The starting design is a nanobody that lies across a largely helical face of a bacterial DUF6922 domain-containing protein, using all three CDR loops.

Target: MSNRKVPLPELLRPLFWDTDFDHLRIPDHKQYIIERVLEYGDDEAVRWLWHTFGPSAIADVVRRSRAISPNTANLWALVLSIPREDIRCFSRHFRTTSKSF

Starting binder: QVQLQESGGGLVQAGGSLRLSCAASGNPGLPLLDGWYRQAPGKERELVASINIFGEIKYADSVKGRFTISRDNAKNTVYLQMNSLKPEDTAVYYCAALYLGPRVGGGPAGGTQIYWGQGTQVTVSS

Co-folded model of the target and the binder:
Amino acid sequence: MSNRKVPLPELLRPLFWDTDFDHLRIPDHKQYIIERVLEYGDDEAVRWLWHTFGPSAIADVVRRSRAISPNTANLWALVLSIPREDIRCFSRHFRTTSKSF
Amino acid sequence: QVQLQESGGGLVQAGGSLRLSCAASGNPGLPLLDGWYRQAPGKERELVASINIFGEIKYADSVKGRFTISRDNAKNTVYLQMNSLKPEDTAVYYCAALYLGPRVGGGPAGGTQIYWGQGTQVTVSS
């Protein structure tokens, strides 16, 4: 792990209304940052996320997170081609609102 | 409202090539995943190729090595280059795109937004 800790760009501030944004750092808060951008981020936040972490790190969060909603997990599972059975927040009874790509 | 329009279909002899285009209009926002599907008469619609926002590409086994998907972000257009066409490639080809749903003041994402084109016929004669 790098010894350097990187603060977040100001464009992300609205996504972290319930925490001390100015003390969030990469890599310390990686999963939390990814979860918030996936759940609430606009176009600019999503582009930042892609450039900052890449698809593998994002896919790991989608598979394992308990903090993202089923709708968010479904969206990013489609984008990243993640099998439904690999996603923690899905159940056997989960009903998708869209067809697979 | 986003609209997708396919073009480039037509009649071609086996071994020939076609390039399909899918142009997006309306105010599409951020395209997260683009894809090409096809449906032959009496058969189910199948995925042919997809490309996501990260540039990750998937192809159906039946088209690997012959078809190439690409995206021109400046034109909001997705392409399918189809080489070495075979009669079994005959189908109506549809483009589809998944867009980031509406965001309201940093609130939760809306539902999934999938848009489909009207389709373009590709016919490959022997």

Residues are numbered sequentially along each chain, not by an antibody scheme. All structures and binding outcomes here are computed; none has been measured.

In CDR1, L30 rests against target D43, V46 and R47, while binder L32 and L33 cover the hydrophobic target residues L75, L78 and V79. In CDR2, N52 hydrogen-bonds to the backbone of target V79, and binder F54 sits among target W50, P55, I58 and L80. CDR3 sets L98 against target L75 and L78, lays L100 over target D42 and D43, and extends R103 to bond with the target backbone at E39 and G41.

The first candidate changes L to S at position 33, and the modelled interface is about as good as before. Serine gives up target L78, but the binder shifts and finds other contacts, including target W50 and L38, which may offset the loss. The starting design remains the parent, the best design so far, on which new mutations are made.

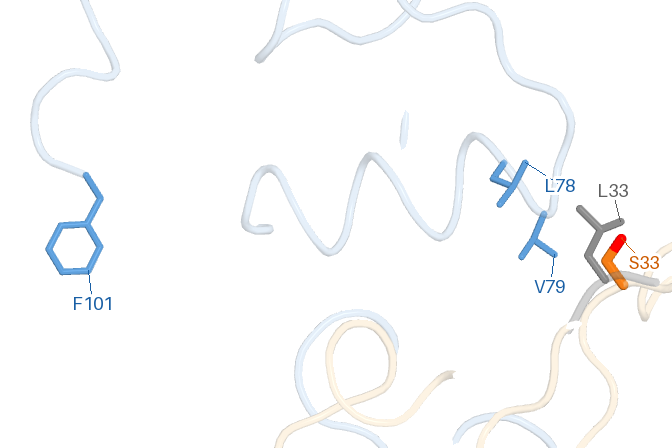
L to S at position 33, with the old side chain gray, the new one orange and target L78, V79 and F101 blue. Throughout, dashed lines are the polar contacts of just the one model drawn; the text counts only contacts that most of the models share.

With L to R at position 30 and I to L at position 114, the modelled interface deteriorates. R30 gains a backbone hydrogen bond to target R47, but leaves target D43 and V46 and brings like charges together. Repulsion from R47 is a plausible cause, although the mutation at 114, which has no lasting contact either way, is not tested separately.

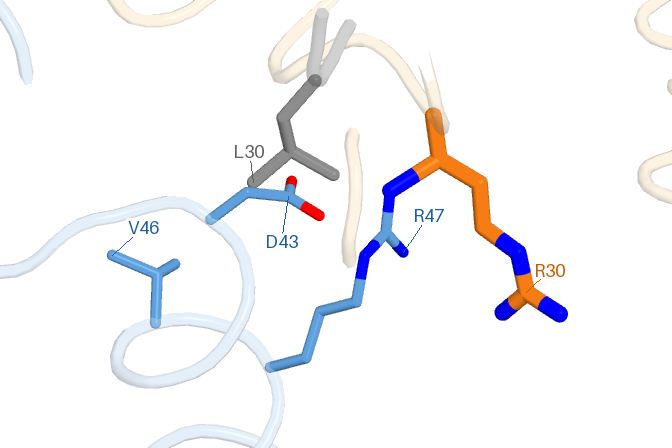
L to R at position 30, beside target D43, V46 and R47.

G to R at position 107, in CDR3, leaves the modelled interface about level. Where glycine only brushes target E39 and Y40, arginine settles against Y40. Binder R103 meanwhile loses its hold on those same residues, so one arginine seems to gain at the other's expense.

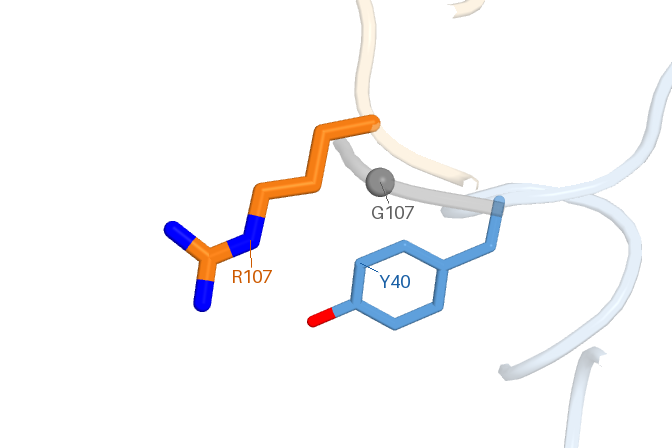
G to R at position 107, beside target Y40.

When L to Y at position 32 accompanies N to Y at position 52, the modelled interface deteriorates sharply. Both original residues touch target V79, and N52 bonds to its backbone. The candidate has no reliable predicted placement, so crowding by the aromatic rings is only an inference.

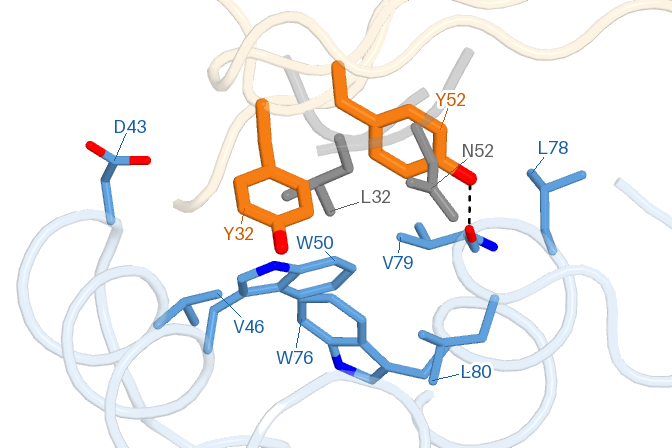
L to Y at position 32 and N to Y at position 52, among target residues including W50, W76 and V79.

The next candidate pairs L to V at position 32 with A to R at position 96, and the modelled interface deteriorates greatly. The shorter valine no longer reaches target L75 or V79, while the new arginine merely grazes target L78. The binder shifts, costing its L30 and F54 some of their packing. Either mutation could be responsible.

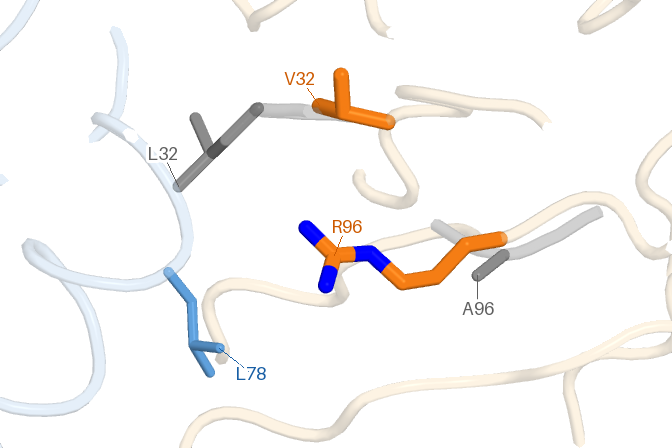
L to V at position 32 and A to R at position 96, with target L78 and the parent overlaid on the new pose.

Under R to K at position 103 and G to K at position 107, the modelled interface deteriorates. K103 still touches target D42 but lacks arginine's bonds to the target backbone at E39 and G41, and binder K107 finds no stable partner. Preserving positive charge is apparently not enough, though the two mutations cannot be judged apart.

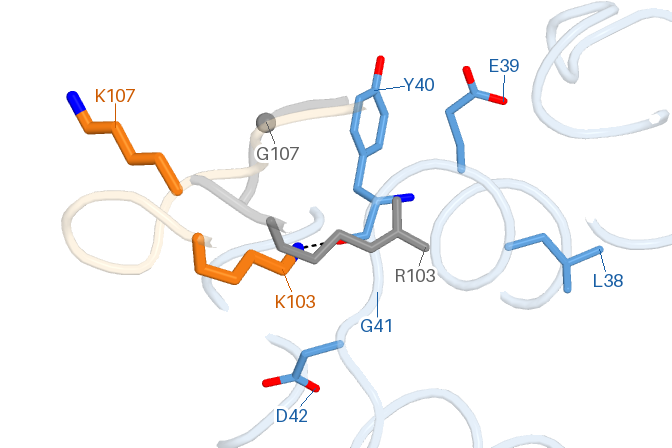
R to K at position 103 and G to K at position 107, along target L38 to D42.

Combining I to F at position 53 with P to S at position 108 makes little difference to the modelled interface. Both original residues are marginal contacts. Phenylalanine now meets target W50 and H51, and serine bonds backbone to backbone with target E39. The contacts do not explain why these additions bring no gain.

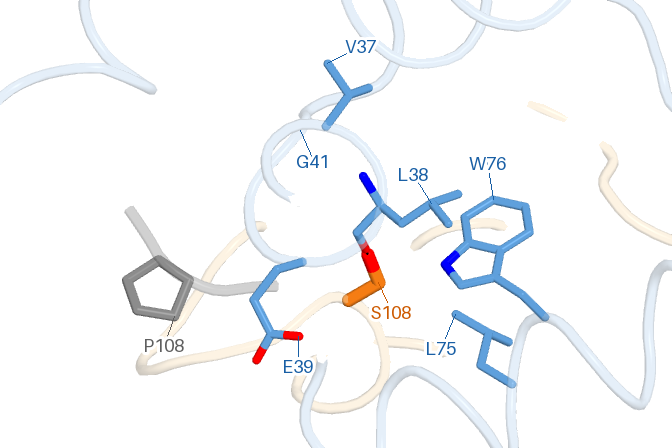
P to S at position 108, near target L38, E39 and W76, with the parent overlaid on the new pose.

With N to F at position 52 and T to H at position 112, the modelled interface deteriorates severely. In the parent, N52 bonds to the backbone of target V79, while T112 in CDR3 lies just at the edge of target N74, L75 and L78. A phenylalanine side chain cannot make such a bond, but the candidate's placement is too uncertain to show what either new residue does.

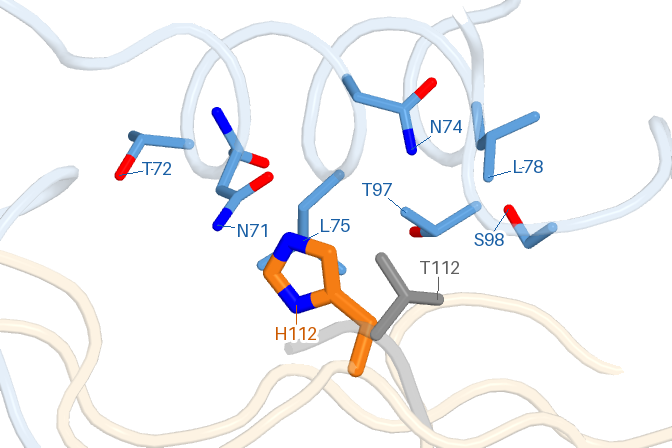
T to H at position 112, near target N74, L75 and L78, with the candidate overlaid on the parent's pose.

With V to S at position 104, the modelled interface improves. Valine has no lasting contact and serine only skims target D42, so the effect is probably indirect, through the shape of CDR3. The pose shifts: binder I53 meets target W50, binder P108 meets target L38, and binder R103 gains a backbone hydrogen bond to target D43, while some packing on target L75 and D42 is lost. This candidate becomes the parent.

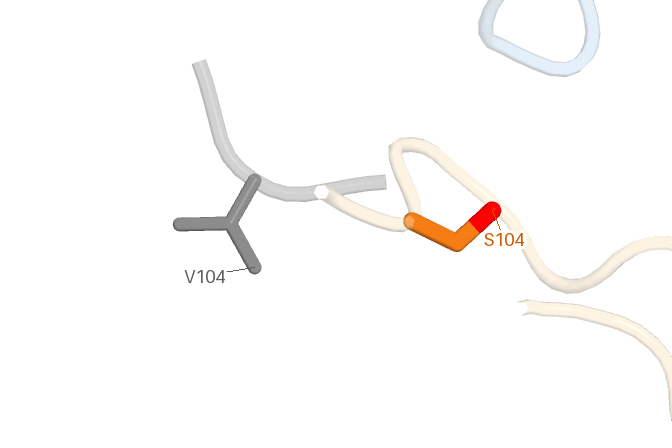
V to S at position 104, with the earlier binder overlaid on the new pose and no target residue near enough to draw.

Changing S to D at position 104 makes the modelled interface deteriorate. Aspartate loses serine's light touch on target D42, and the bond between binder R103 and target D43 disappears. A negative side chain is plausibly unwelcome near these two acidic target residues, although an altered loop shape could also account for the result.

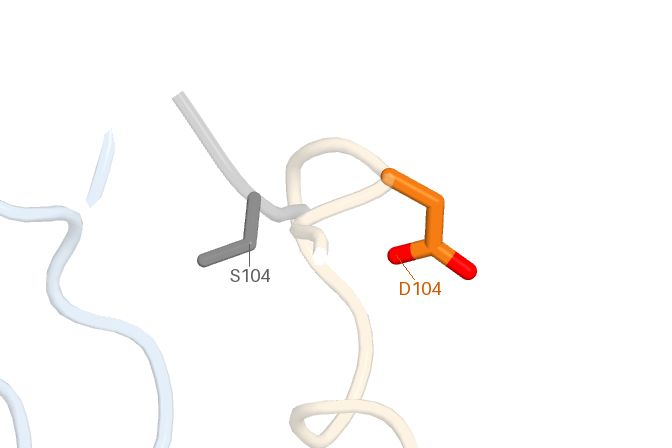
S to D at position 104, with the parent overlaid on the new pose and no target residue in range.

A candidate carrying R to N at position 103 and P to V at position 108 sees the modelled interface deteriorate. Asparagine only brushes target D43, to which arginine has a backbone bond. Valine keeps proline's partners, target L38, Y40, G41 and W76, and adds L75 and E39, the latter with a bond between backbones. The loss at 103 may outweigh these additions, or the loop may miss the stiffness of proline.

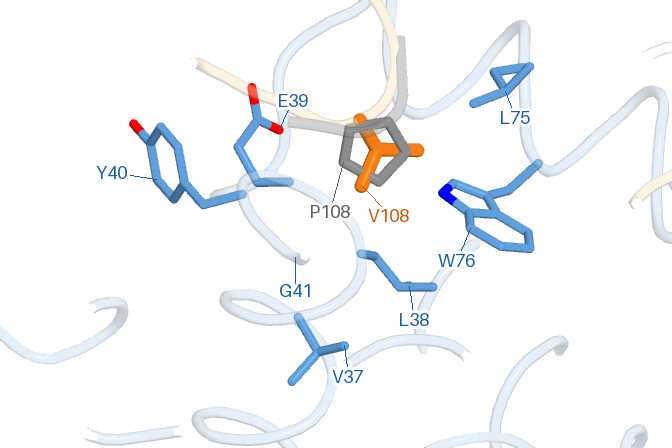
P to V at position 108, among target V37 to G41, L75 and W76.

After L to M at position 98 and P to N at position 102, the modelled interface deteriorates greatly. Leucine lies loosely against target L75, L78 and V79, whereas methionine engages F101 at the end of the target chain, as do binder I114 and W116. Asparagine gives up proline's slight contact with target D43. Binder L33, R103 and P108 lose their links to target L78, D43 and L38 respectively, which suggests that the chain end is a poor substitute for the main site. Neither mutation can be singled out.

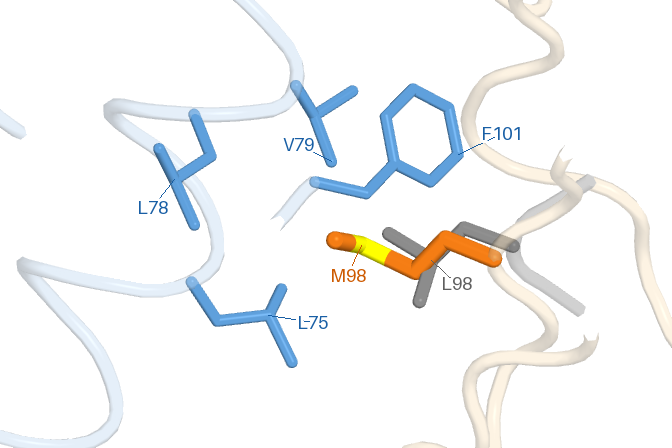
L to M at position 98, beside target L75, L78, V79 and F101.

With S to L at position 104, the modelled interface deteriorates. Leucine leaves target D42 and finds no lasting partner. Binder L32 regains target L75, but target D43 loses both the packing of binder L100 and the bond from binder R103. Like the original valine, this hydrophobic side chain seems to have nothing to bury itself against.

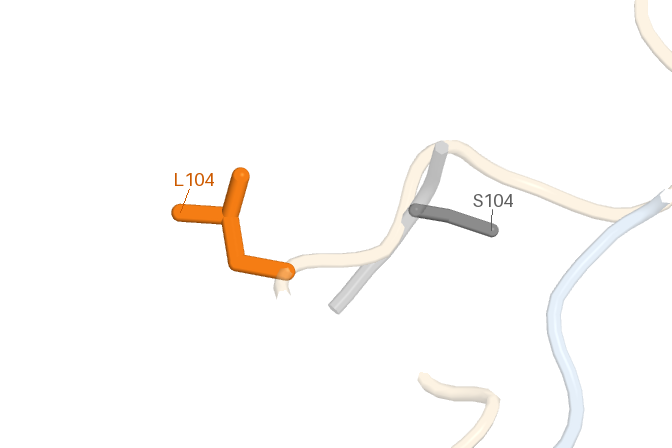
S to L at position 104, with the parent overlaid on the new pose and no target residue close by.

N to F at position 52 now comes alone, and the modelled interface deteriorates sharply. Once more there is no dependable placement, so this mutation suffices for a large loss without histidine at 112. Every candidate with an aromatic ring at 52 fares this way. The likely reason is that the site beside target V79 needs a compact side chain able to hydrogen-bond to the backbone.

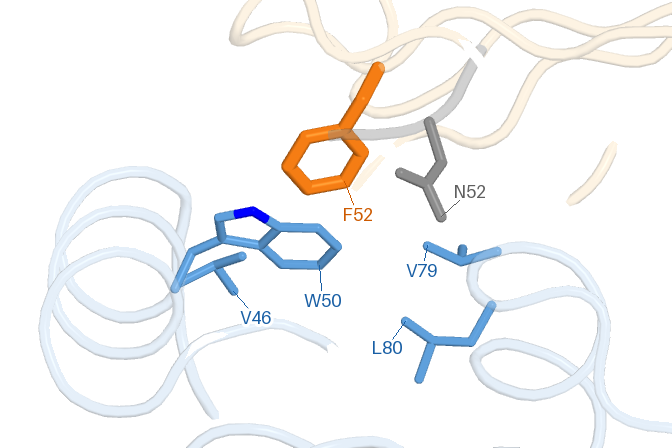
N to F at position 52, near target V46, W50, V79 and L80.

When the mutation is S to G at position 104, the modelled interface deteriorates. Glycine skims target Y40, G41 and D42, and the binder shifts. It gains some packing, including on target L75 and D42, but its L32 leaves target V79, its P108 leaves target L38 and its R103 loses the bond to target D43. Small size alone is therefore not what serine offers. Of the residues tried at 104, only serine brings that bond with it, perhaps because it favors a particular loop shape.

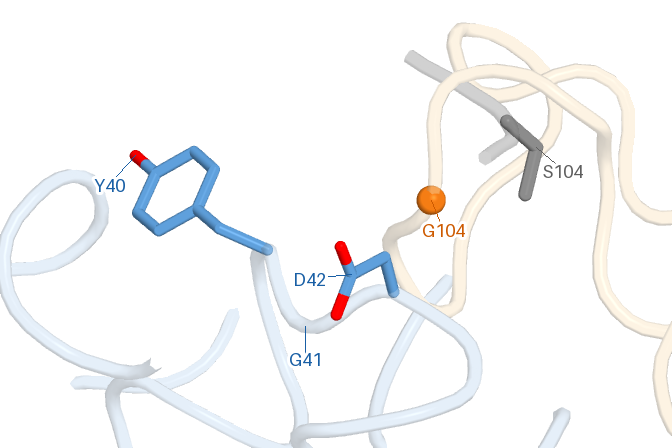
S to G at position 104, beside target Y40, G41 and D42.

G to V at position 107 makes the modelled interface deteriorate greatly. Glycine lightly touches target E39, Y40 and G41, and valine only Y40. The larger change is next door, where binder P108 loses target L38, G41 and W76. In this parent, a branched side chain at 107 probably keeps the loop from taking the turn that seats the proline.

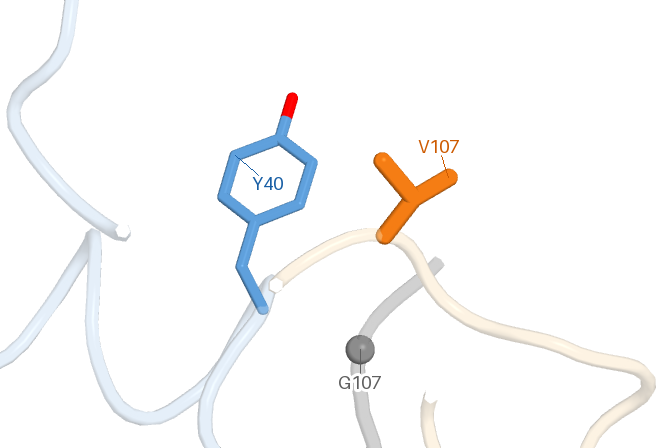
G to V at position 107, beside target Y40, with the parent overlaid on the new pose.

With F to L at position 54, the modelled interface deteriorates. Leucine holds on to target W50, P55 and L80 but does not reach G54 or I58, and binder E56 slips off target P55. Both side chains are hydrophobic, so the broader aromatic ring appears to matter for filling this pocket.

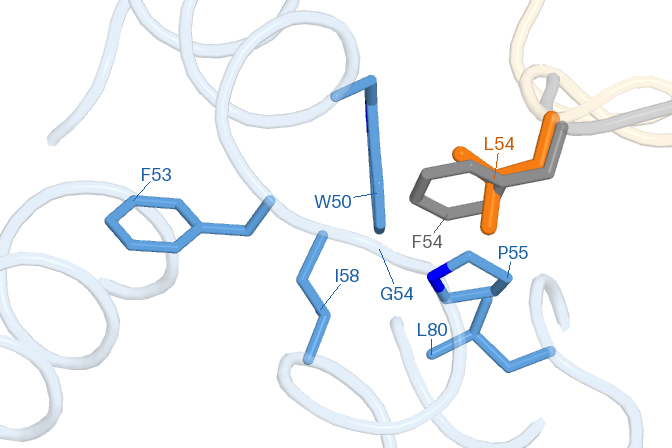
F to L at position 54, among target residues including W50, P55, I58 and L80.

Pairing A to V at position 109 with I to T at position 114 improves the modelled interface. Alanine meets only target N71, whereas valine, with two more methyl groups, also reaches T72 and L75 along the same helix. Binder F54 loses its contact with target G54. Position 114 has no stable partner before or after, which makes valine the likelier source of the gain, though neither mutation is tested alone. Both pass into the new parent.

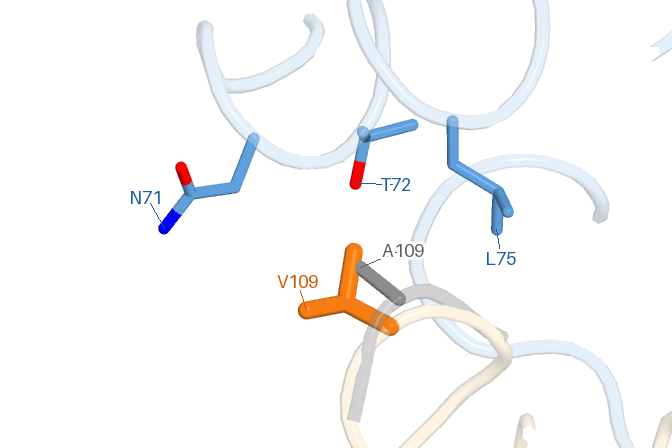
A to V at position 109, beside target N71, T72 and L75.

I to L at position 53 leaves the modelled interface essentially unchanged. Leucine still rests against target W50 but lacks isoleucine's backbone hydrogen bond to it, suggesting that this bond counts for little. The parent keeps isoleucine.

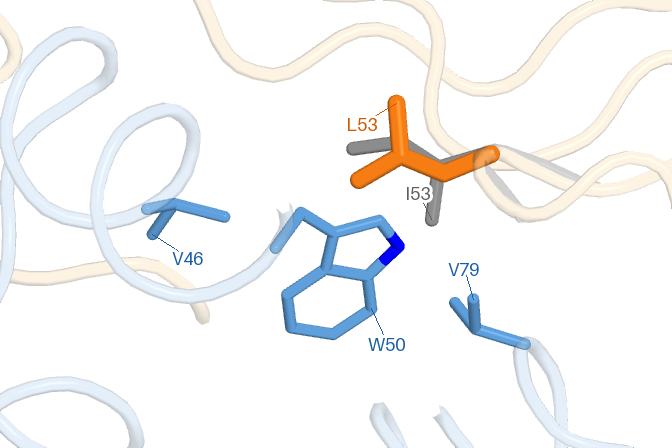
I to L at position 53, near target V46, W50 and V79.

The best design overall carries V to S at position 104, A to V at position 109 and I to T at position 114. Its modelled interface improves greatly on that of the starting design and is predicted with confidence.

Final binder: QVQLQESGGGLVQAGGSLRLSCAASGNPGLPLLDGWYRQAPGKERELVASINIFGEIKYADSVKGRFTISRDNAKNTVYLQMNSLKPEDTAVYYCAALYLGPRSGGGPVGGTQTYWGQGTQVTVSS

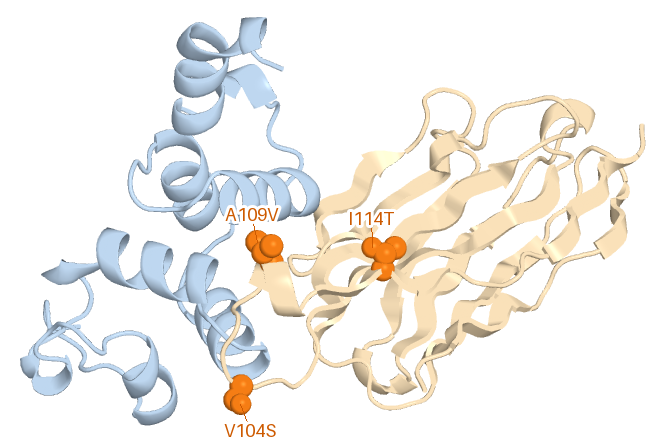
The whole final complex, with the target pale blue, the binder pale orange and the side chains that differ from the start as orange spheres.

The predictions favor a binder that covers this target's helices with well-fitted hydrophobic side chains and a few precisely placed polar ones. In CDR2, that means asparagine at 52 for the backbone of target V79, and phenylalanine at 54 for the pocket of target W50, P55, I58 and L80. Position 53 accepts several hydrophobic residues against target W50. In CDR1, leucines at 30 and 32 cover target V46, R47, W76 and V79, while position 33 appears more forgiving.

In CDR3, the favored arrangement has L100 on target D43 and V46, P108 against target L38, Y40, G41 and W76, and V109 along target N71, T72 and L75, with binder T112 also on L75. Serine at 104 and glycine at 107 seem to support this arrangement while hardly touching the target themselves, and arginine at 103 is best kept, although it is only ever replaced alongside another mutation. The predictions disfavor aromatic rings at 52, the smaller leucine at 54, valine at 107, and hydrophobic, acidic or glycine residues at 104. Less certainly, since the evidence comes from paired mutations, they also argue against shortening binder L32 or placing a positive charge beside target R47.